# Substitutions in a minibinder against holo-[acyl-carrier-protein] synthase

The target is holo-[acyl-carrier-protein] synthase from a Hydrogenedentes bacterium.

Target sequence: MIVGVGVDIVEVADLAGRLERGTLKRAFSDAELAYAARCPKRRNEILAGRWAAKEAFGKAVGTGLRLDWPLNEVEVAHDDAGRPLFRFGSNVRACLPGGARVHLSISHTPTYAAAFVIICADDEPGSTREEAGG

Starting binder sequence: MTNEEVIEQARRVVAAAESLDDSLAKEVAARLRRLVEESERRVAAGEPGEIIPRLQRVAKNTADLFNIPQ

A model of the two together, with the target as the first chain:
């Protein structure tokens, strides 16, 4: 069932200005920064989409940017088809319900980026991954 | 760090974030300020629970996000 929904809209120029001032750099993982750096003309658009995704995730969990965990642990990556998806660090994963599925969509123009996040709790029998003992 | 040192450090992060001409920094600072105030109340009541470790994490993550020295 759906347990959270979040949406966010980011002005690309506003994000670019923040990055130029040296803020928000630690919001992004090394992988996110490296990926964006490979596309200089679209770097700010790419980072704006990822920033919108992190803000939308915060809204979907219901806390917003309370920063109980580092935002670079809410990493946006891509599947083989180029679709965005989240990769979570351990501090973020520990705060999600077991078996939670998080869906992400990102869209943008040259001026704005938007992201939409849905969190689903697993209520299907037997779909939960069992924890291996150490 | 003592509870008072954690609270004071968090106050410095709030002040620094509020001073930025950045609406996101001001929004985050407002939330952190509320956590500082709640932390002060709980410490004064002798019932801090987990709030001081949480305050320390949130202050650190805020400072990291906005490149604020600690």
């Amino acid at each position: 069932m759906i347990v959270g929904v979040g949406v966010d809209i980011v002005e690309v120029a506003d994000l670019a200005g923040r990055l130029e001032r040296g803020t928000l750099k630690r919001a992004f993982s090394d992988a996110e920064l490296a990926y964006a750096a490979r596309c200089p003309k679209r770097r700010n658009e790419i980072l704006a989409g990822r920033w919108a995704a992190k803000e939308a995730f915060g809204k979907a969990v219901g806390t917003g940017l309370r920063l109980d965990w580092p935002l670079n642990e809410v990493e946006v990556a891509h599947d083989d088809a180029g679709r965005p998806l989240f990769r979570f660090g351990s501090n973020v994963r520990a705060c999600l319900p077991g078996g939670a599925r998080v869906h992400l969509s990102i869209s943008h123009t040259p001026t704005y980026a938007a992201a939409f996040v849905i969190i689903c709790a697993d209520d299907e029998p037997g779909s939960t991954r069992e924890e291996a003992g150490g | 760090m003592t509870n008072e040192e954690v609270i004071e450090q968090a106050r410095r992060v709030v002040a620094a974030a509020e001073s930025l001409d950045d609406s996101l920094a001001k929004e985050v600072a407002a939330r952190l300020r509320r956590l500082v105030e709640e932390s002060e109340r709980r410490v004064a009541a002798g019932e801090p629970g987990e709030i001081i470790p949480r305050l320390q994490r949130v202050a650190k993550n805020t400072a990291d996000l906005f490149n604020i020295p600690q």

Nothing here comes from experiment: all structures and effects on binding are computational predictions.

## 1. Leu24 to Phe and Arg31 to Asn

Both substitutions lie in the binder's second helix. Leu24 rests against target Trp51, while Arg31 contacts target Leu65 and hydrogen-bonds to its backbone.

The variant is predicted to bind more tightly and becomes the template, the design on which further changes are made. Phe24 keeps Trp51 and also reaches target Leu24, Leu65 and Leu71, whereas Asn31 only grazes target Arg66. Elsewhere, binder Asp22 and Arg57 gain hydrogen bonds, and binder Leu65 loses its contact with target Leu24. The ring plausibly fills a hydrophobic hollow better than leucine does, though neither substitution is tested alone.

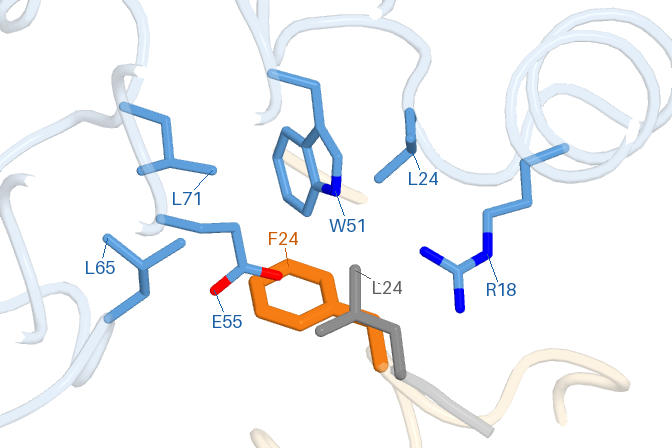
Leu24 to Phe near target Leu24, Trp51, Leu65 and Leu71, with the old side chain gray, the new one orange and target residues blue. The close-ups each come from a single predicted structure, whose polar contacts are dashed; the text counts only contacts that most of the models share.

## 2. Asn61 to Trp and Thr62 to Glu

In the binder's third helix, Asn61 hydrogen-bonds to the backbone of target Leu67 and lies against Leu67, Trp69 and Pro70. Its neighbor Thr62 just brushes the same leucine.

The calculation strongly disfavors the pair and yields no reliable complex. Tryptophan may be too bulky for this spot on the target loop, or glutamate may be unwelcome beside a leucine.

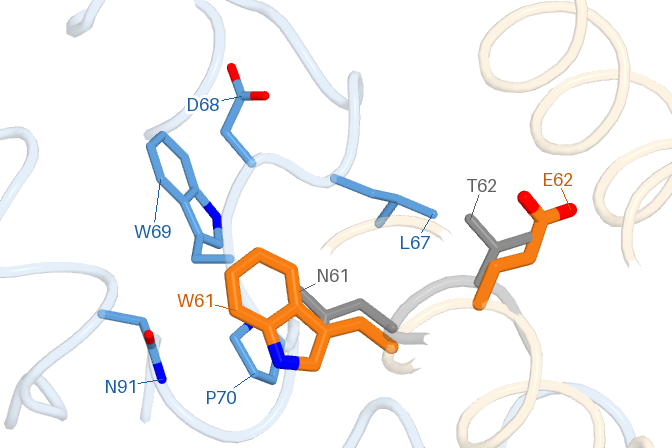
Asn61 to Trp and Thr62 to Glu, with target Leu67, Asp68, Trp69 and Pro70.

## 3. Phe24 to Leu, Arg54 to Leu and Asp64 to Leu

Binder Phe24 occupies the hydrophobic patch around target Trp51. In the third helix, Arg54 forms a salt bridge with target Asp68 while sitting near the like-charged Arg66, and Asp64 has marginal contact with target Arg26.

This variant is predicted to bind far more weakly, with no dependable placement on the target. Giving up the ring and the salt bridge together could account for that, but the individual costs are unknown.

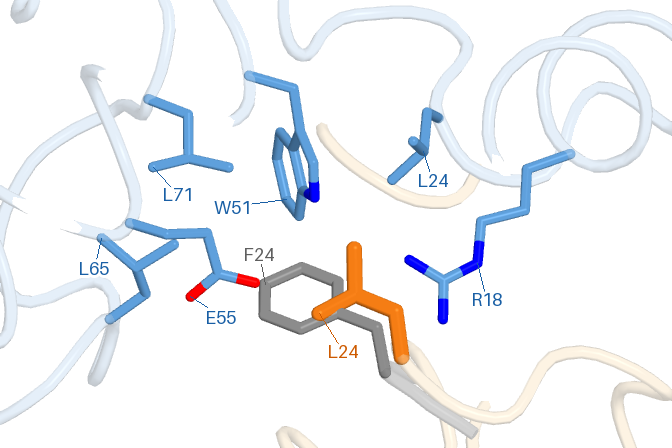
Phe24 to Leu, overlaid on the template's pose, near target Leu24, Trp51, Leu65 and Leu71.

## 4. Val58 to Tyr

Val58, in the binder's third helix, sits against target Leu67 and Asp68.

Tyrosine is disfavored by the calculation. It keeps both neighbors and adds target Arg66, but binder Arg57 loses its hydrogen bond to the Asp68 backbone. Binder Asn61 also parts from target Trp69, and binder Leu65 trades target Leu67 for Leu24. The large ring seems to disturb how the helix seats on this loop.

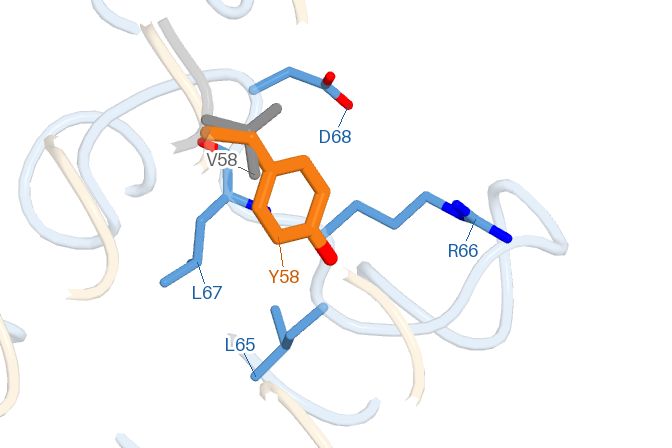
Val58 to Tyr beside target Arg66, Leu67 and Asp68.

## 5. Asp22 to Asn

Asp22 lies in the loop just before the binder's second helix, where it forms a salt bridge with target Arg18 and a hydrogen bond with target Thr23.

The variant is predicted to bind more weakly. Asn22 holds no lasting contact, binder Ser23 loses its hydrogen bond to Arg18, and Phe24 slips away from target Leu71. Since asparagine is nearly the same shape as aspartate, the missing charge is the likely cause.

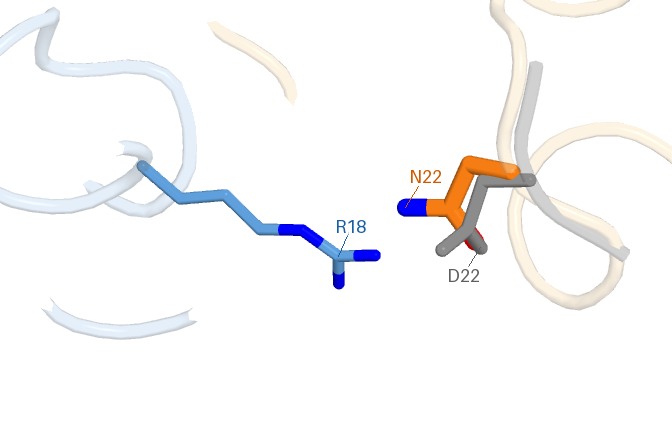
Asp22 to Asn near target Arg18, with the previous binder overlaid on the new pose.

## 6. Asn61 to Asp

Here binder Asn61, with its hydrogen bond to the backbone of target Leu67, changes alone.

Much weaker binding is predicted, and no credible bound arrangement emerges. An amide can donate a hydrogen bond to a backbone carbonyl, which a carboxylate cannot. Aspartate would also bring negative charge close to target Asp68, so it may carry a double penalty.

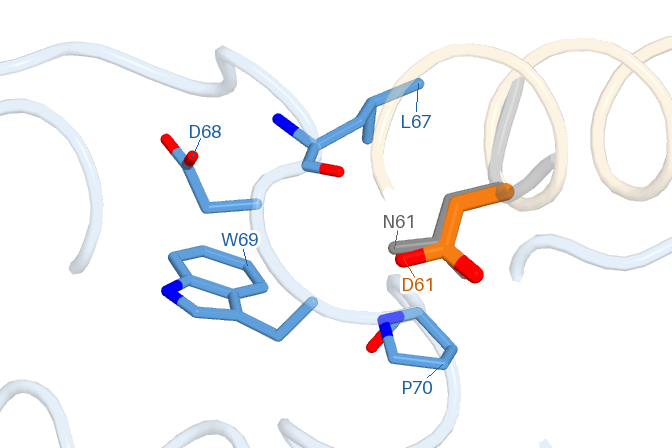
Asn61 to Asp, overlaid on the template's pose, with target Leu67, Asp68, Trp69 and Pro70.

## 7. Phe24 to Tyr and Asn67 to Val

Binder Phe24 touches target Leu24, Trp51, Leu65 and Leu71. Binder Asn67, in the tail after the third helix, has no consistent partner.

The calculation disfavors this variant. Tyr24 retains the same neighbors and Val67 meets target Arg26. Binder Glu27 gains contact with target Leu65, while Val58 loses target Leu67. These shifts do not clearly explain the result. Placing a hydroxyl among hydrophobic side chains may be costly, but the valine could also be responsible.

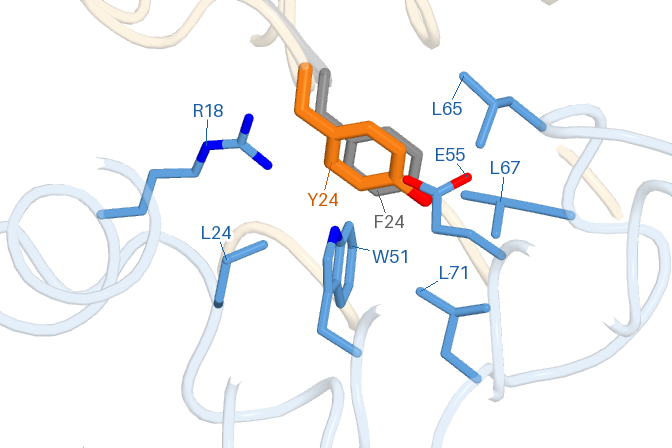
Phe24 to Tyr among target Leu24, Trp51, Leu65, Leu67 and Leu71.

## 8. Phe24 to Glu

This substitution puts an acid in place of the binder ring that lies among target Trp51 and the surrounding leucines.

It is predicted to bind more weakly. Glu24 still touches Trp51 and forms a salt bridge with target Arg18, but it loses the leucines and approaches the like-charged target Glu55. The new ion pair apparently cannot make up for that repulsion and the lost hydrophobic packing.

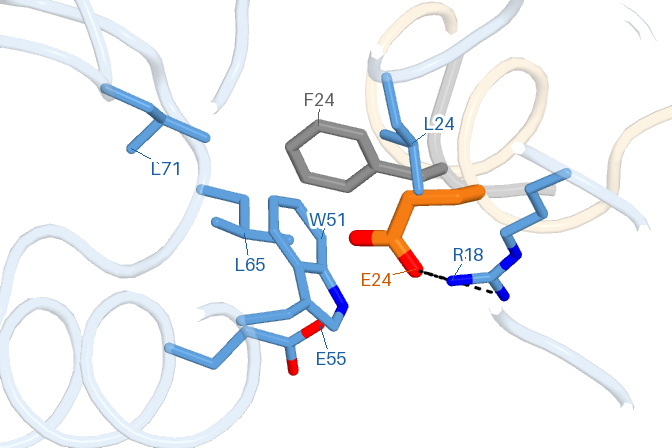
Phe24 to Glu with target Arg18, Trp51, Glu55 and the nearby leucines.

## 9. Asp22 to Gly

Glycine removes the binder side chain that pairs with target Arg18 and hydrogen-bonds to target Thr23.

The variant is disfavored by the calculation. Gly22 scarcely reaches Arg18, and the hydrogen bond from binder Ser23 to that arginine disappears, as it does with asparagine. Both results suggest that the carboxylate holds Arg18 where the serine can also engage it.

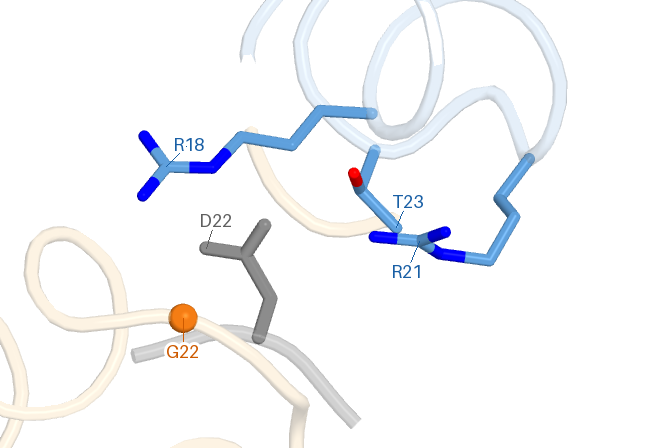
Asp22 to Gly near target Arg18, Arg21 and Thr23.

## 10. Glu27 to Arg

Glu27 sits in the binder's second helix, about one turn from Phe24, and makes no persistent contact with the target.

With arginine, the binder is predicted to bind more tightly, and this variant becomes the template. Arg27 forms a salt bridge with target Glu55 while the other contacts stay as they are. The charge reversal probably helps by giving this acid a complementary partner at the edge of the hydrophobic patch.

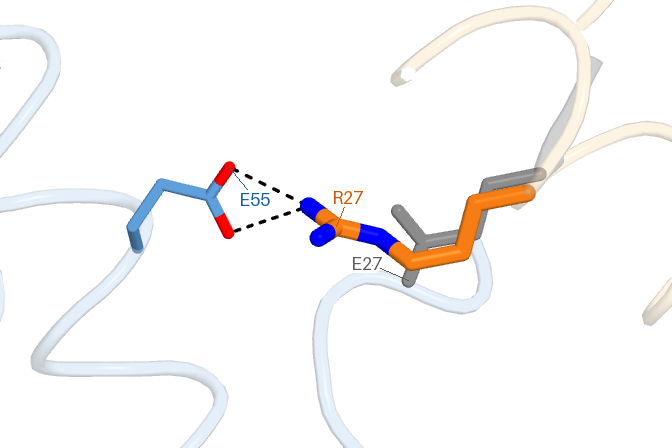
Glu27 to Arg with target Glu55.

## 11. Phe24 to Lys and Leu65 to Phe

Binder Phe24 faces the Trp51 patch on the target. Binder Leu65, at the end of the third helix, lies against target Arg26, Ala27, Leu67 and Leu71.

The pair is heavily disfavored, and the calculation cannot place the binder with confidence. Lysine would put a charge among hydrophobic residues, and phenylalanine may crowd the space at position 65. Either could be to blame.

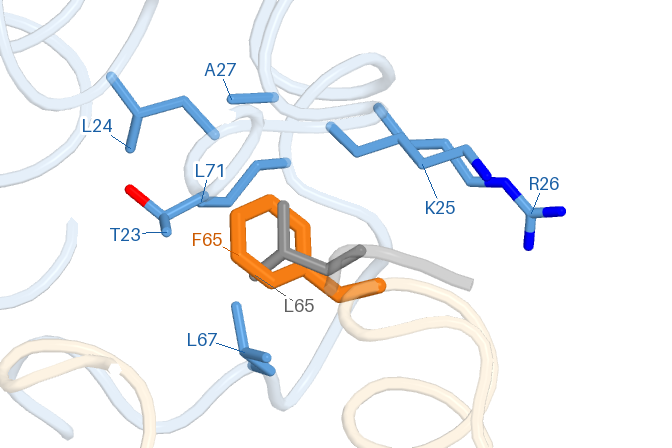
Leu65 to Phe near target Arg26, Ala27, Leu67 and Leu71.

## 12. Val43 to Met and Val58 to Ile

Val43, in the binder's second helix, has no regular contact with the target, while Val58 touches target Leu67 and Asp68.

Predicted binding is essentially unchanged, so the template stays. Met43 likewise finds no partner, and Ile58 keeps the valine's neighbors, although binder Phe24 loses touch with target Leu24. Both changes appear to be tolerated without adding anything useful.

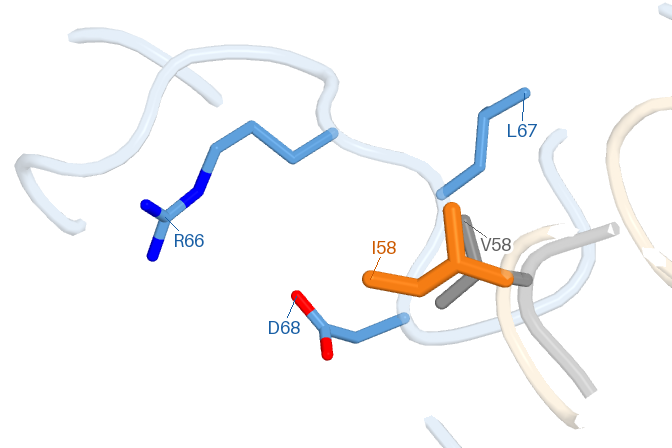
Val58 to Ile beside target Arg66, Leu67 and Asp68.

## 13. Val58 to Tyr

Tyrosine again replaces the binder valine next to target Leu67 and Asp68, now in the template carrying Arg27.

Weaker binding is predicted here too. Tyr58 extends to target Arg66, and binder Arg57 again loses its hydrogen bond to the Asp68 backbone. Binder Asp22 also loses its hydrogen bond to target Thr23. The repeated disruption suggests that the ring is too large for an undisturbed fit.

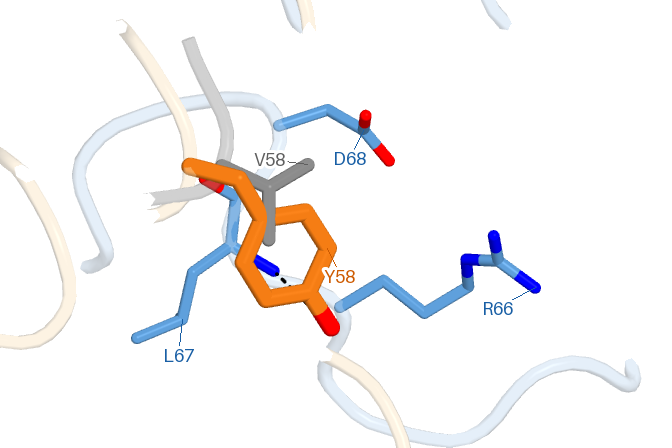
Val58 to Tyr with target Arg66, Leu67 and Asp68.

## 14. Asp22 to Tyr, Val58 to Glu and Asp64 to Tyr

Binder Asp22 engages target Arg18 and Thr23, and Val58 rests on target Leu67 and Asp68. In this template, binder Asp64 makes a hydrogen bond to target Arg26 that involves the backbone.

The variant is predicted to bind much more weakly and has no trustworthy pose. It removes a carboxylate that earlier variants suggest is important and places a new one beside Asp68. Both are plausible liabilities, and the effect of Tyr64 cannot be separated from them.

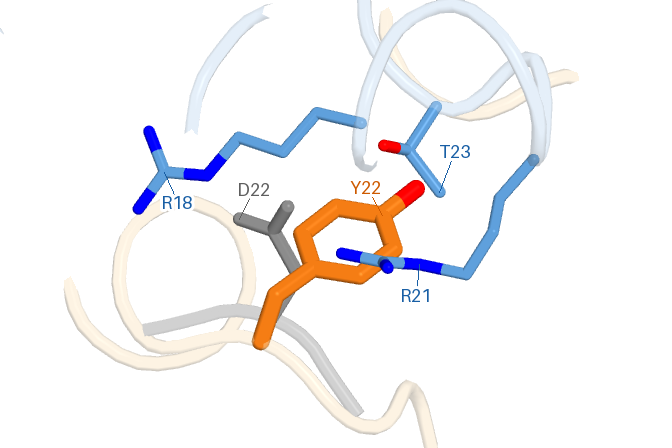
Asp22 to Tyr, overlaid on the template's pose, near target Arg18, Arg21 and Thr23.

## 15. Leu65 to Val

This substitution shortens the binder side chain that touches target Arg26, Ala27, Leu67 and Leu71.

The calculation rates it about level with the template, which is retained. Val65 keeps only Leu71 of those neighbors, but its backbone now hydrogen-bonds to that of target Lys25. Binder Leu20 gains target Thr23, and binder Asn67 leaves target Arg26. The backbone bond may offset the reduced packing.

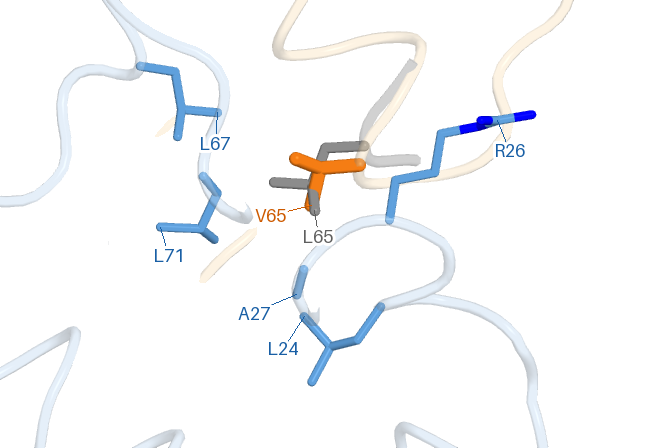
Leu65 to Val near target Leu24, Arg26, Ala27, Leu67 and Leu71.

## 16. Val58 to Ile

Isoleucine is now tried alone at the binder position facing target Leu67 and Asp68.

Predicted binding hardly moves, and the substitution is not kept. Ile58 touches the same residues, and binder Phe24 again loses target Leu24. The site seems to accept either of these branched aliphatic side chains.

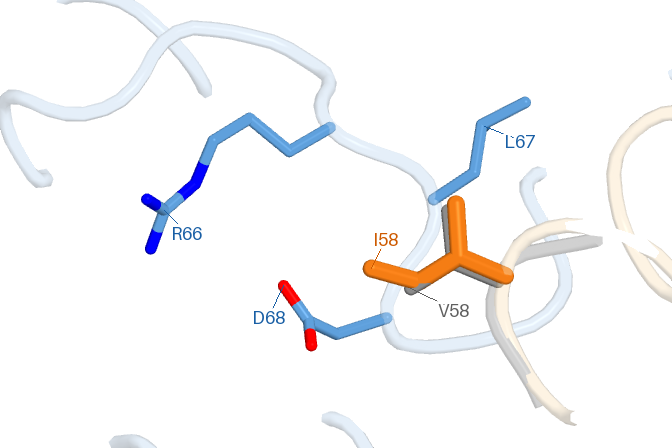
Val58 to Ile with target Arg66, Leu67 and Asp68.

## 17. Asn61 to Asp

Aspartate is tested at binder position 61 in the Arg27 template, where the asparagine still bonds to the target Leu67 backbone and touches Trp69 and Pro70.

Once more it is strongly disfavored by the calculation, with no convincing complex. The salt bridge from Arg27 does not rescue it, which supports the inference that this loop needs a neutral hydrogen-bond donor opposite it.

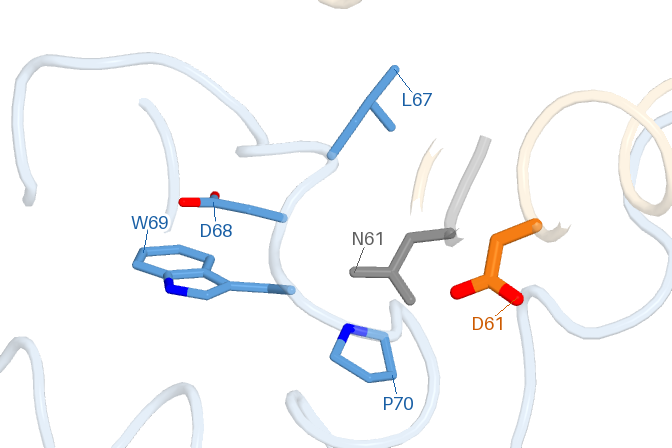
Asn61 to Asp beside target Leu67, Asp68, Trp69 and Pro70.

## 18. Val28 to Ile

Val28, in the binder's second helix, leans on target Leu67.

The calculation shows no clear preference, so valine stays. Ile28 touches the same leucine and nothing new, suggesting that there is room for the extra carbon but little to gain from it.

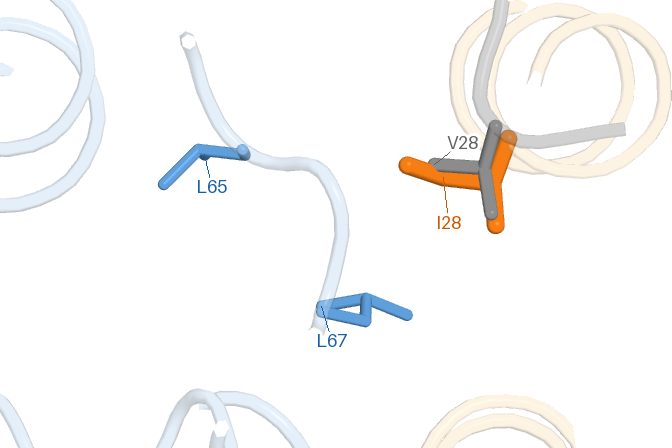
Val28 to Ile near target Leu65 and Leu67.

## 19. Arg57 to Lys, Leu65 to Val and Asn67 to Gly

Arg57, in the binder's third helix, hydrogen-bonds to the backbone of target Asp68. Binder Leu65 contacts target Arg26, Ala27, Leu67 and Leu71, and binder Asn67 lies against Arg26.

The variant is predicted to bind more tightly and becomes the template. Lys57 only skims target Leu67 and Asp68, and Gly67 makes slight contact with target Lys25. Val65 keeps Leu71 and forms main-chain hydrogen bonds with both Lys25 and Arg26. Target Leu24 now meets binder Phe66 instead of Phe24.

Because Val65 alone makes little difference, the gain seems to need at least one of the other substitutions. A flexible glycine may let the end of the helix settle against the target backbone, but a contribution from Lys57 cannot be excluded.

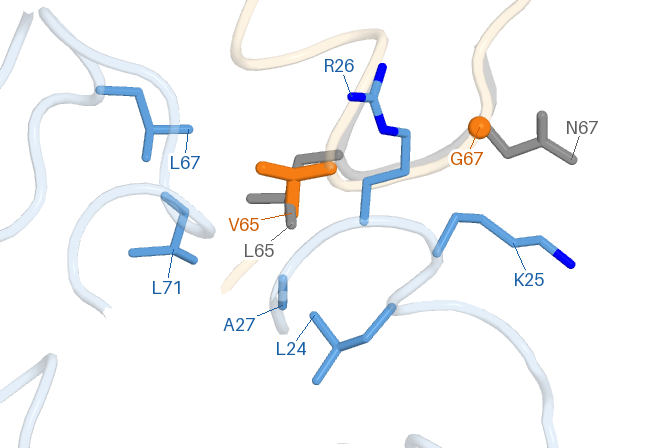
Leu65 to Val and Asn67 to Gly, with target Leu24, Lys25, Arg26 and Leu71.

## The resulting design

The best design overall is variant 19, which carries Phe24, Arg27, Asn31, Lys57, Val65 and Gly67. It is predicted to bind far more tightly than the starting binder, and its interface is modelled with confidence.

Final binder sequence: MTNEEVIEQARRVVAAAESLDDSFAKRVAANLRRLVEESERRVAAGEPGEIIPRLQKVAKNTADVFGIPQ

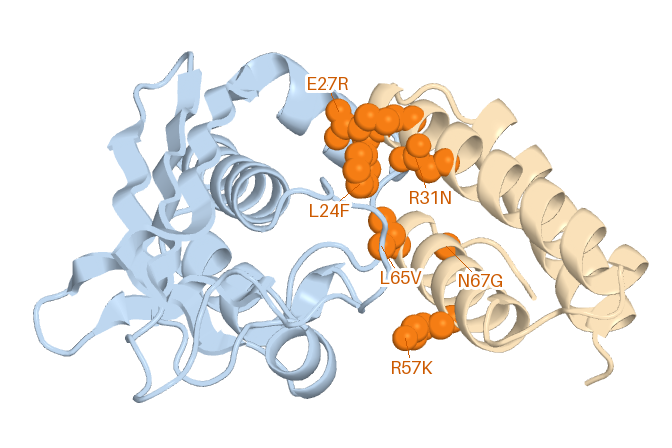
The final complex, with the target pale blue, the binder pale orange and the side chains that differ from the start as orange spheres.

## What this target wants from a binder

The predictions favor a hydrophobic center bordered by matched charges. At binder position 24, they favor phenylalanine against target Trp51, Leu65 and Leu71. Glutamate there is disfavored, as are the combinations containing tyrosine, lysine or a return to leucine. Around this center, they favor Asp22 opposite target Arg18, supported by Ser23, and Arg27 opposite target Glu55. The final model also pairs binder Asp21 with target Arg21 and binder Arg54 with target Asp68, though neither is tested alone.

Along the target loop from Leu67 to Pro70, the calculation favors keeping Asn61, whose amide bonds to the backbone. Valine and isoleucine serve about equally at binder positions 28 and 58. At the end of the third helix, Val65 is favored in company with Gly67 and Lys57, an arrangement that brings the binder's backbone against target Lys25 and Arg26.

The clearest changes to avoid are an acid at position 61 or 24, loss of the acid at 22, and tyrosine at 58. A new contact is not enough if it displaces others, as the weaker predicted binding of Glu24 and Tyr58 illustrates.